# Designing a minibinder against a GNAT family acetyltransferase

The target was a GNAT family acetyltransferase from Sphingomonadaceae, possibly one domain of a larger protein.

Target sequence: MITVEVFEAEHLARMEVQAVQAELAGDRWAMAQMLAATGRCFTIRAKADGHILFCGGALQMHAHHATLWSALSPQAADYGKPITRRVLAYIGKLEHRRVDAVVRLYHDAAHRWMAALGFRPESTLGDYFENGEDAMIYRLVR

Starting binder: MSSEEEADRLLQELIEIVRRLIKKGYSLNEILKIVLEILKKYAEDNDDDDIGPYVRDVAARILVFILNYFNFTFFFTQ

Folding the sequences together gives this model.
């Protein structure tokens, strides 16, 4: 159903991303290269046609803290269960005492997904995004 | 000096460089390109050392520092 491989900058630079991730709409080559350089990220493709569904992983701040990132294509909605299972397995291997992620406060699907991944809301972040939107920071419960 | 101590020095140097570039008005994308070049050169110069994992940690830390300054954060969505 899906395949998993090591993240490469080309994957993010060329993938179609969901509209809610508007910050990724422009030239993202330098960011994609920096993310690839961190060395802890992965890509998920649909097995049938090789379409990129997900890029993401952990950014290690220090030995005890990682923050997660992801980019999803619109087609990822059709692969929710296998993507979630794979991300859960990845999260389960992380050793950090603190694992967090930030989502848009008014993106209902993201909040449901964070709960499915075992995260709890920690705090709202007012005026967090460039366009003035609020965010919620989530922390993994272990 | 251990590889971890060398990586910490690199991170502090990069933070100082980024602060200067911000003051000079460089954009997010320009700063990312400059930092990427420095990290590539450092990795090439130290290929035979065990510093590789720490350079990757430096990349993650400086990336988050840059993105936080510009209030541009990756979000985990579905």
């Amino acid at each position: 159903m899906i395949t998993v491989e090591v993240f490469e900058a080309e994957h993010l630079a060329r993938m179609e991303v969901q509209a809610v991730q508007a910050e990724l709409a422009g030239d993202r080559w330098a960011m994609a290269q920096m993310l690839a350089a961190t060395g802890r990220c992965f890509t998920i493709r649909a097995k049938a046609d090789g379409h990129i569904l997900f890029c993401g992983g952990a950014l290690q701040m220090h030995a005890h803290h990682a923050t997660l990132w992801s980019a999803l294509s619109p087609q990822a909605a059709d692969y929710g269960k296998p993507i979630t299972r794979r991300v859960l397995a990845y999260i389960g291997k992380l050793e950090h005492r603190r694992v967090d992620a930030v989502v848009r406060l008014y993106h209902d699907a993201a909040h449901r997904w964070m709960a499915a991944l075992g995260f709890r809301p920690e705090s709202t972040l007012g005026d967090y995004f460039e366009n003035g939107e609020d965010a919620m920071i989530y922390r993994l419960v272990r | 000096m251990s590889s971890e101590e060398e990586a910490d020095r690199l991170l502090q140097e990069l933070i100082e460089i980024v602060r200067r570039l911000i003051k000079k008005g460089y954009s997010l994308n320009e700063i990312l390109k400059i930092v990427l070049e420095i990290l590539k050169k450092y990795a090439e110069d130290n290929d035979d050392d065990d510093i590789g994992p720490y350079v990757r940690d430096v990349a993650a830390r400086i990336l988050v520092f840059i993105l936080n300054y510009f209030n541009f954060t990756f979000f985990f969505t579905q």

The 78-residue binder laid its second and third helices against the target's helical stretch from Met31 to Thr38, and the third also reached a target strand at Leu59 to Met61. Its phenylalanine-rich tail ran past the target's Trp69, Val102 and Trp113. All structures and binding outcomes here were computed, not measured.

## Variant 1

With V35L, L36K and F74M in place, predicted binding fell sharply. The binder's Val35 and Leu36 had rested on the target's Met34, and its tail residue Phe74 on the target's Leu35 and Trp69. No reliable pose emerged to show which substitution mattered.

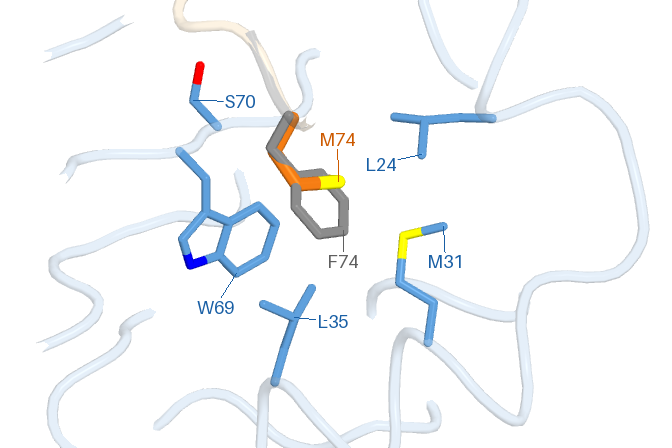
F74M near the target's Met31, Leu35 and Trp69, with the old side chain gray, the new one orange and target residues blue. The close-ups each come from a single predicted structure, whose polar contacts are dashed; the text goes by what most predictions agree on, which may be fewer bonds.

## Variant 2

L36D, L39Q and F74Y together were a large setback for predicted binding. Both binder leucines had covered the target's Met34, so polar replacements may have weakened that hydrophobic contact. The pose was too uncertain to confirm this.

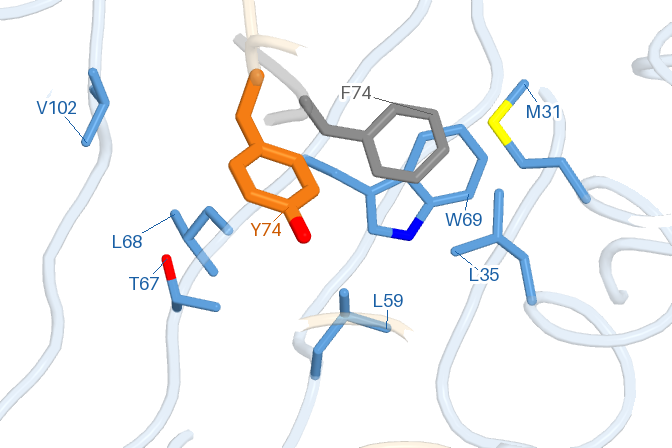
F74Y near the target's Met31, Leu35 and Trp69.

## Variant 3

F74L, T77N and Q78N made the modelled binder stickier. In its tail, Leu74 kept the target's Leu35 and Trp69 and added Met31. Asn77 hydrogen-bonded to the target's His107 and, through its backbone, to Ser70. The shorter Asn78 still touched the target's Trp113 but lost the hydrogen bond to it. The new bonds may have steadied the tail, and all three substitutions were carried forward.

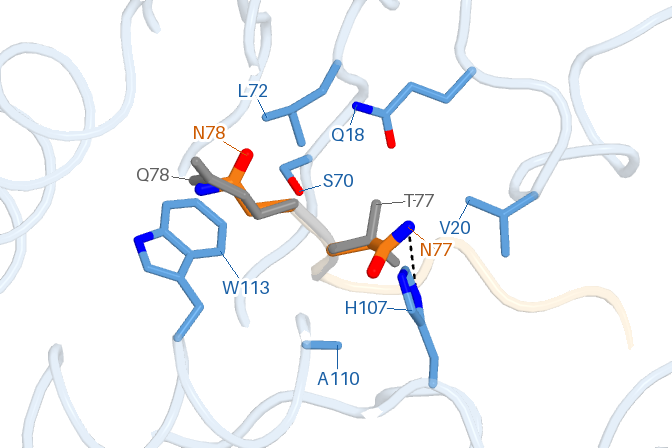
T77N and Q78N near the target's Ser70, His107 and Trp113.

## Variant 4

The combination L32F, R61H and F75V signalled a possible loss of predicted affinity. The binder's Phe32 spread across the target's Ala30, Met31 and Met34, but His61 lost arginine's hydrogen bond to the target's Met61 backbone. The binder's smaller Val75 gained a backbone bond with the target's Ser70 while giving up Gln21 and Arg104. The losses apparently outweighed the gains.

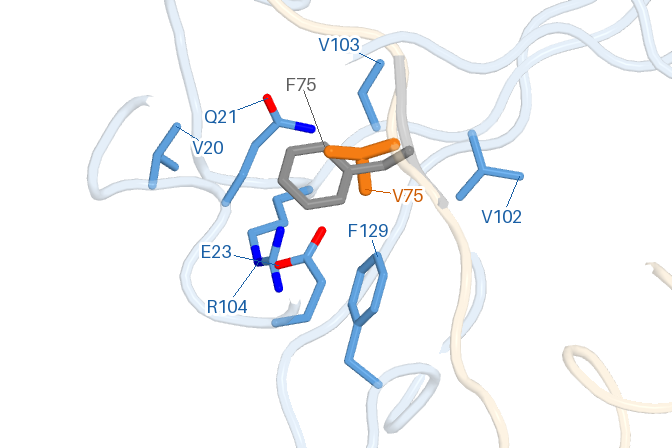
F75V near the target's Gln21, Arg104 and Phe129.

## Variant 5

F75Q, placed in the best design so far, appeared favorable to predicted binding. The binder's phenylalanine had only packed against its neighbors. Glutamine still touched the target's Arg104 and Phe129, and added hydrogen bonds to Glu23, the Val20 backbone and, backbone to backbone, Ser70. An amide probably suited this partly polar site better than a plain ring. It was kept.

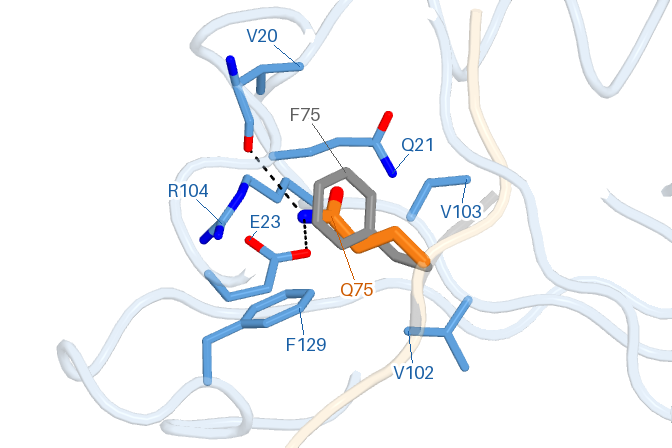
F75Q near the target's Val20, Glu23, Arg104 and Phe129.

## Variant 6

With R56Q, V64I and L67K on the third helix, computed binding dropped steeply. The binder's Gln56 and Ile64 broadened their packing, while Lys67 left the target's Met31 to hydrogen-bond with Tyr128. The binder's Asp57 also lost its bond to the target's Gln60. Putting a charge beside a hydrophobic patch may have been costly, but that substitution was not isolated.

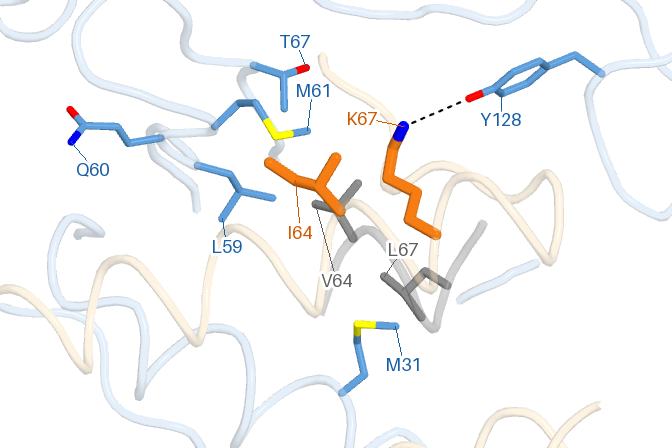
V64I and L67K near the target's Met31, Leu59, Met61 and Tyr128.

## Variant 7

Introduced together, L32M, R56S and L74Y set predicted binding far back. The original side chains had touched the target's Met31, Thr38 and Trp69, respectively. As before with tyrosine at binder position 74, no dependable pose formed, though other substitutions accompanied it both times.

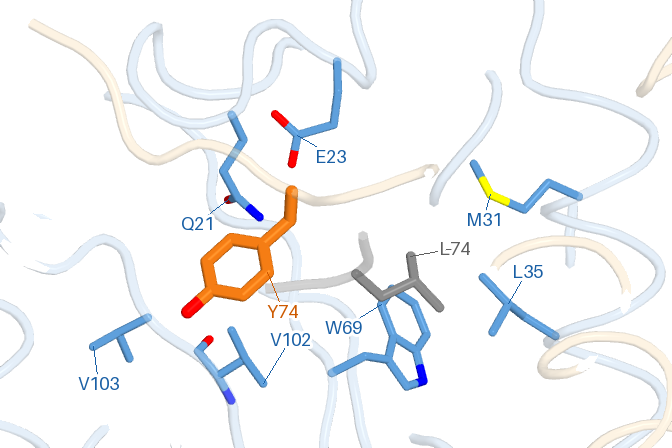
L74Y laid onto the earlier design's pose, near the target's Met31, Leu35 and Trp69.

## Variant 8

A60N, N71G and N78Q left the binder much less sticky in the prediction. Its Asn60 hydrogen-bonded to the target's Gln60 backbone, but its Asp57 lost the salt bridge to the target's Arg40. In the tail, Gly71 made little contact and Gln78 left the target's Trp113. Replacing the small alanine may have displaced the third helix.

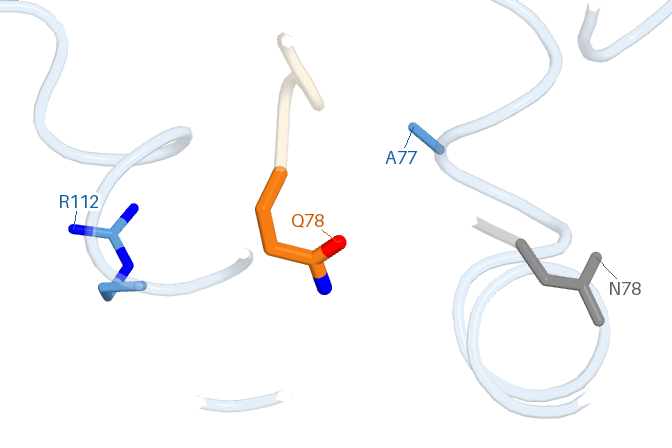
N78Q near the target's Ala77 and Arg112, with the old binder laid onto the new pose.

## Variant 9

K33D, D57Y and R61E pointed to a large loss of predicted affinity. Binder position 33 only grazed the target either way. Tyr57 and Glu61, however, made no lasting contact, forfeiting the salt bridge to the target's Arg40 and the hydrogen bonds to its Gln60 and Met61. Those polar links probably anchored the third helix.

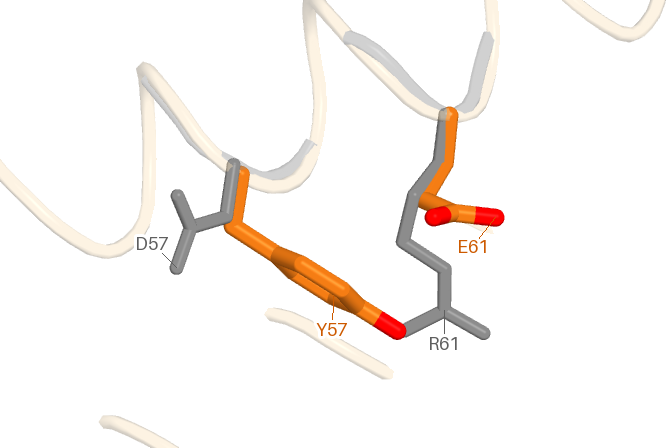
D57Y and R61E, with the old binder laid onto the new pose and no target residue close enough to draw.

## Variant 10

Q75Y seemed unfavorable to predicted binding relative to the best design so far. Tyrosine retained glutamine's hydrogen bonds and added one to the target's Arg104, so its own contacts did not explain the decline. Perhaps its bulk shifted the tail, since the binder's Asn77 and Asn78 stopped packing on the target's His107 and Leu72.

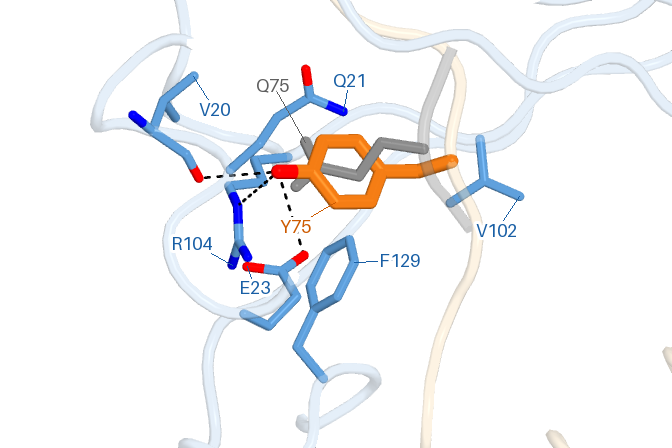
Q75Y near the target's Val20, Glu23 and Arg104.

## Variant 11

With L36E, L39I and V64I in place, predicted binding stayed about level. The binder's Glu36 and Ile39 preserved the packing on the target's Met34, and Ile64 touched the target's Leu59 as well as Met61. Position 36 could apparently carry a charge, perhaps because glutamate's methylene groups still offered a packing surface. None was retained.

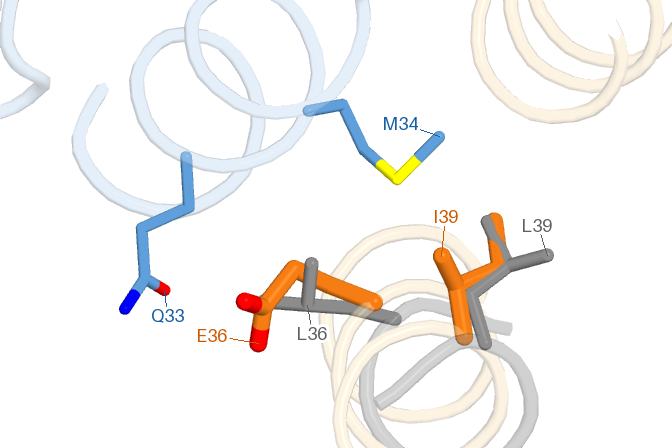
L36E and L39I near the target's Gln33 and Met34.

## Variant 12

F76Y alone was a major setback for computed binding. The binder's Phe76 had occupied a largely hydrophobic pocket lined by the target's Leu68, Trp69, Ala101, Trp113, Met114 and Leu117. Of these, tyrosine kept only Trp113, and it lost the backbone hydrogen bond with the target's Val102. The pocket probably lacked room or a partner for the added hydroxyl.

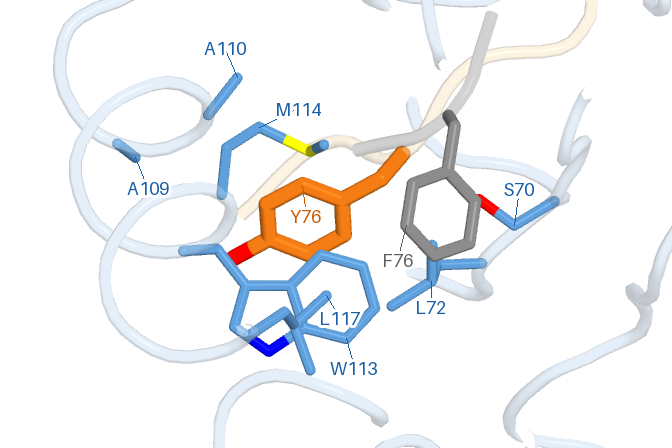
F76Y near the target's Ser70, Leu72, Trp113 and Leu117.

## Variant 13

L36F, R56E and L67F left the modelled binder about as sticky as before. The phenylalanines met the same target residues as the leucines had, and Glu56 still lay against the target's Thr38. Tolerance of this charge reversal suggested that binder position 56 mainly supplied packing. The best design so far was unchanged.

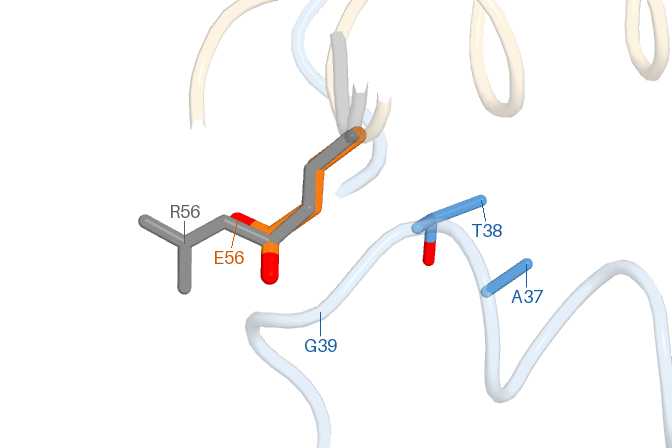
R56E near the target's Ala37, Thr38 and Gly39.

## Variant 14

N29V, A60Y and Q75Y indicated a steep loss of predicted affinity. No trustworthy pose was found. Valine could not reproduce the side-chain hydrogen bonding of the binder's Asn29, which had reached the target's Asp27 backbone, and Tyr60 may have crowded the target's Thr38 and Leu59. Q75Y alone had cost less, implicating the other substitutions too.

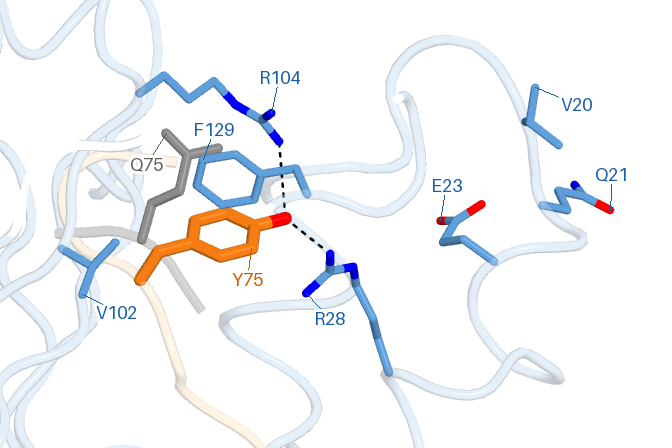
Q75Y near the target's Val20, Glu23 and Arg104.

## Variant 15

L32M, R61D and T73P appeared strongly unfavorable to predicted binding. Aspartate lacked arginine's ability to donate a hydrogen bond to the target's Met61 backbone, and proline may have constrained the tail beside the target's Val102, Tyr128 and Phe129. An unreliable pose left both explanations tentative.

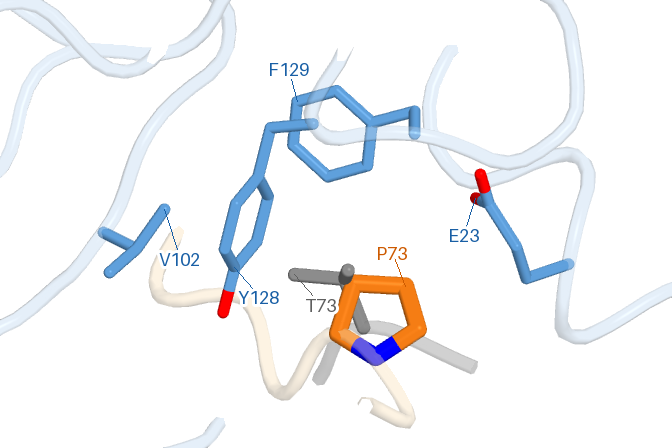
T73P near the target's Val102, Tyr128 and Phe129.

## Variant 16

With R56K, F72I and T73V in place, predicted binding rose. The binder's Lys56 stayed on the target's Thr38, while Ile72 only brushed the target's Glu23 and Met31, where phenylalanine had packed. Val73 replaced threonine's hydroxyl with a methyl, plausibly suiting the target's Val102, Tyr128 and Phe129. The binder's Gln75 also gained a backbone hydrogen bond to the target's Glu23. Credit could not be divided, and all three were kept.

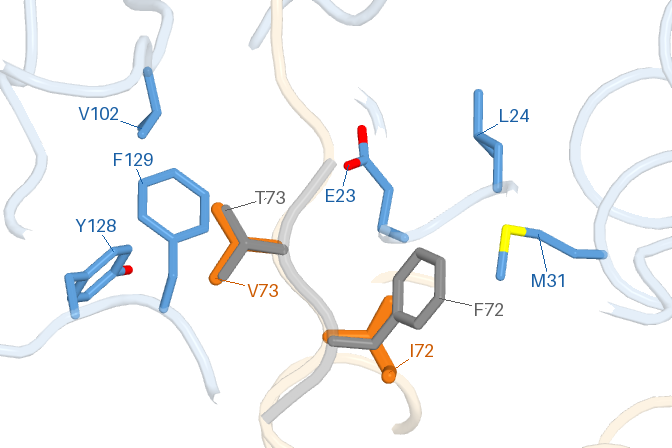
T73V and F72I near the target's Glu23, Met31, Val102 and Tyr128.

## Variant 17

E6I was a neutral change for predicted binding and was not kept. Neither side chain at this position on the binder's first helix made lasting contact with the target.

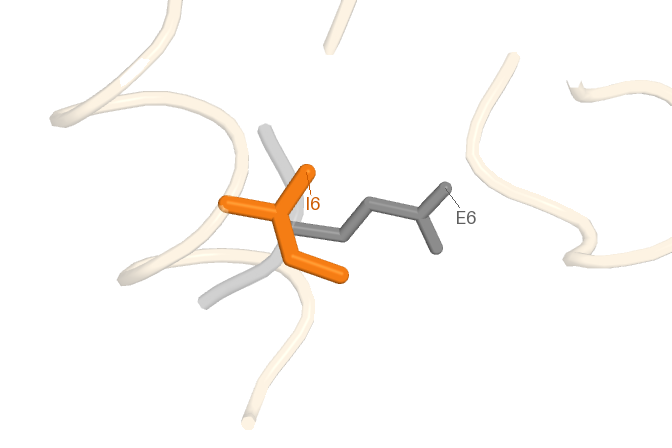
E6I, with no target residue close enough to draw.

## What the target wants from a binder

The best design overall was variant 16, carrying R56K, F72I, T73V, F74L, F75Q, T77N and Q78N. Its interface was confidently modelled, and its predicted binding far exceeded that of the starting design.

Final binder: MSSEEEADRLLQELIEIVRRLIKKGYSLNEILKIVLEILKKYAEDNDDDDIGPYVKDVAARILVFILNYFNIVLQFNN

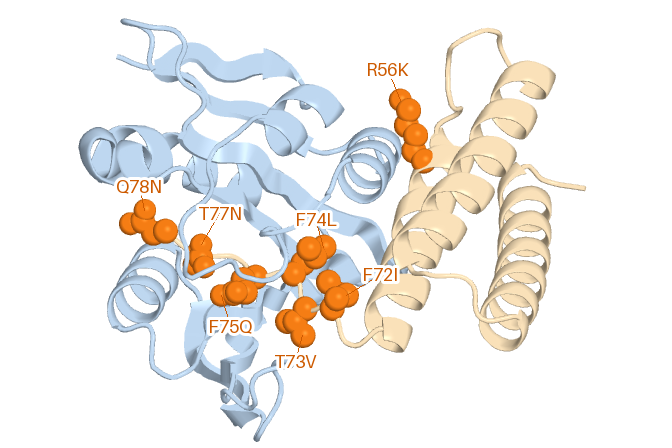
The final complex, with the target pale blue, the binder pale orange and side chains that differ from the start as orange spheres.

The clearest predicted preferences, from single substitutions, lay in the binder's tail: phenylalanine at 76 for the hydrophobic pocket, and glutamine at 75 for the polar site around the target's Glu23. Tyrosine was disfavored at both, especially 76.

Combined substitutions gave less certain guidance. The predictions favored aliphatic residues at binder positions 72 to 74 and asparagines at 77 and 78. On the helices, they favored keeping hydrophobic cover over the target's Met31 and Met34, with the binder's Asp57 and Arg61 as polar anchors. Binder positions 36 and 56 tolerated varied chemistry. The predictions argued against enlarging the binder's Ala60, placing lysine at 67, proline at 73 or tyrosine at 74, or giving up those polar anchors.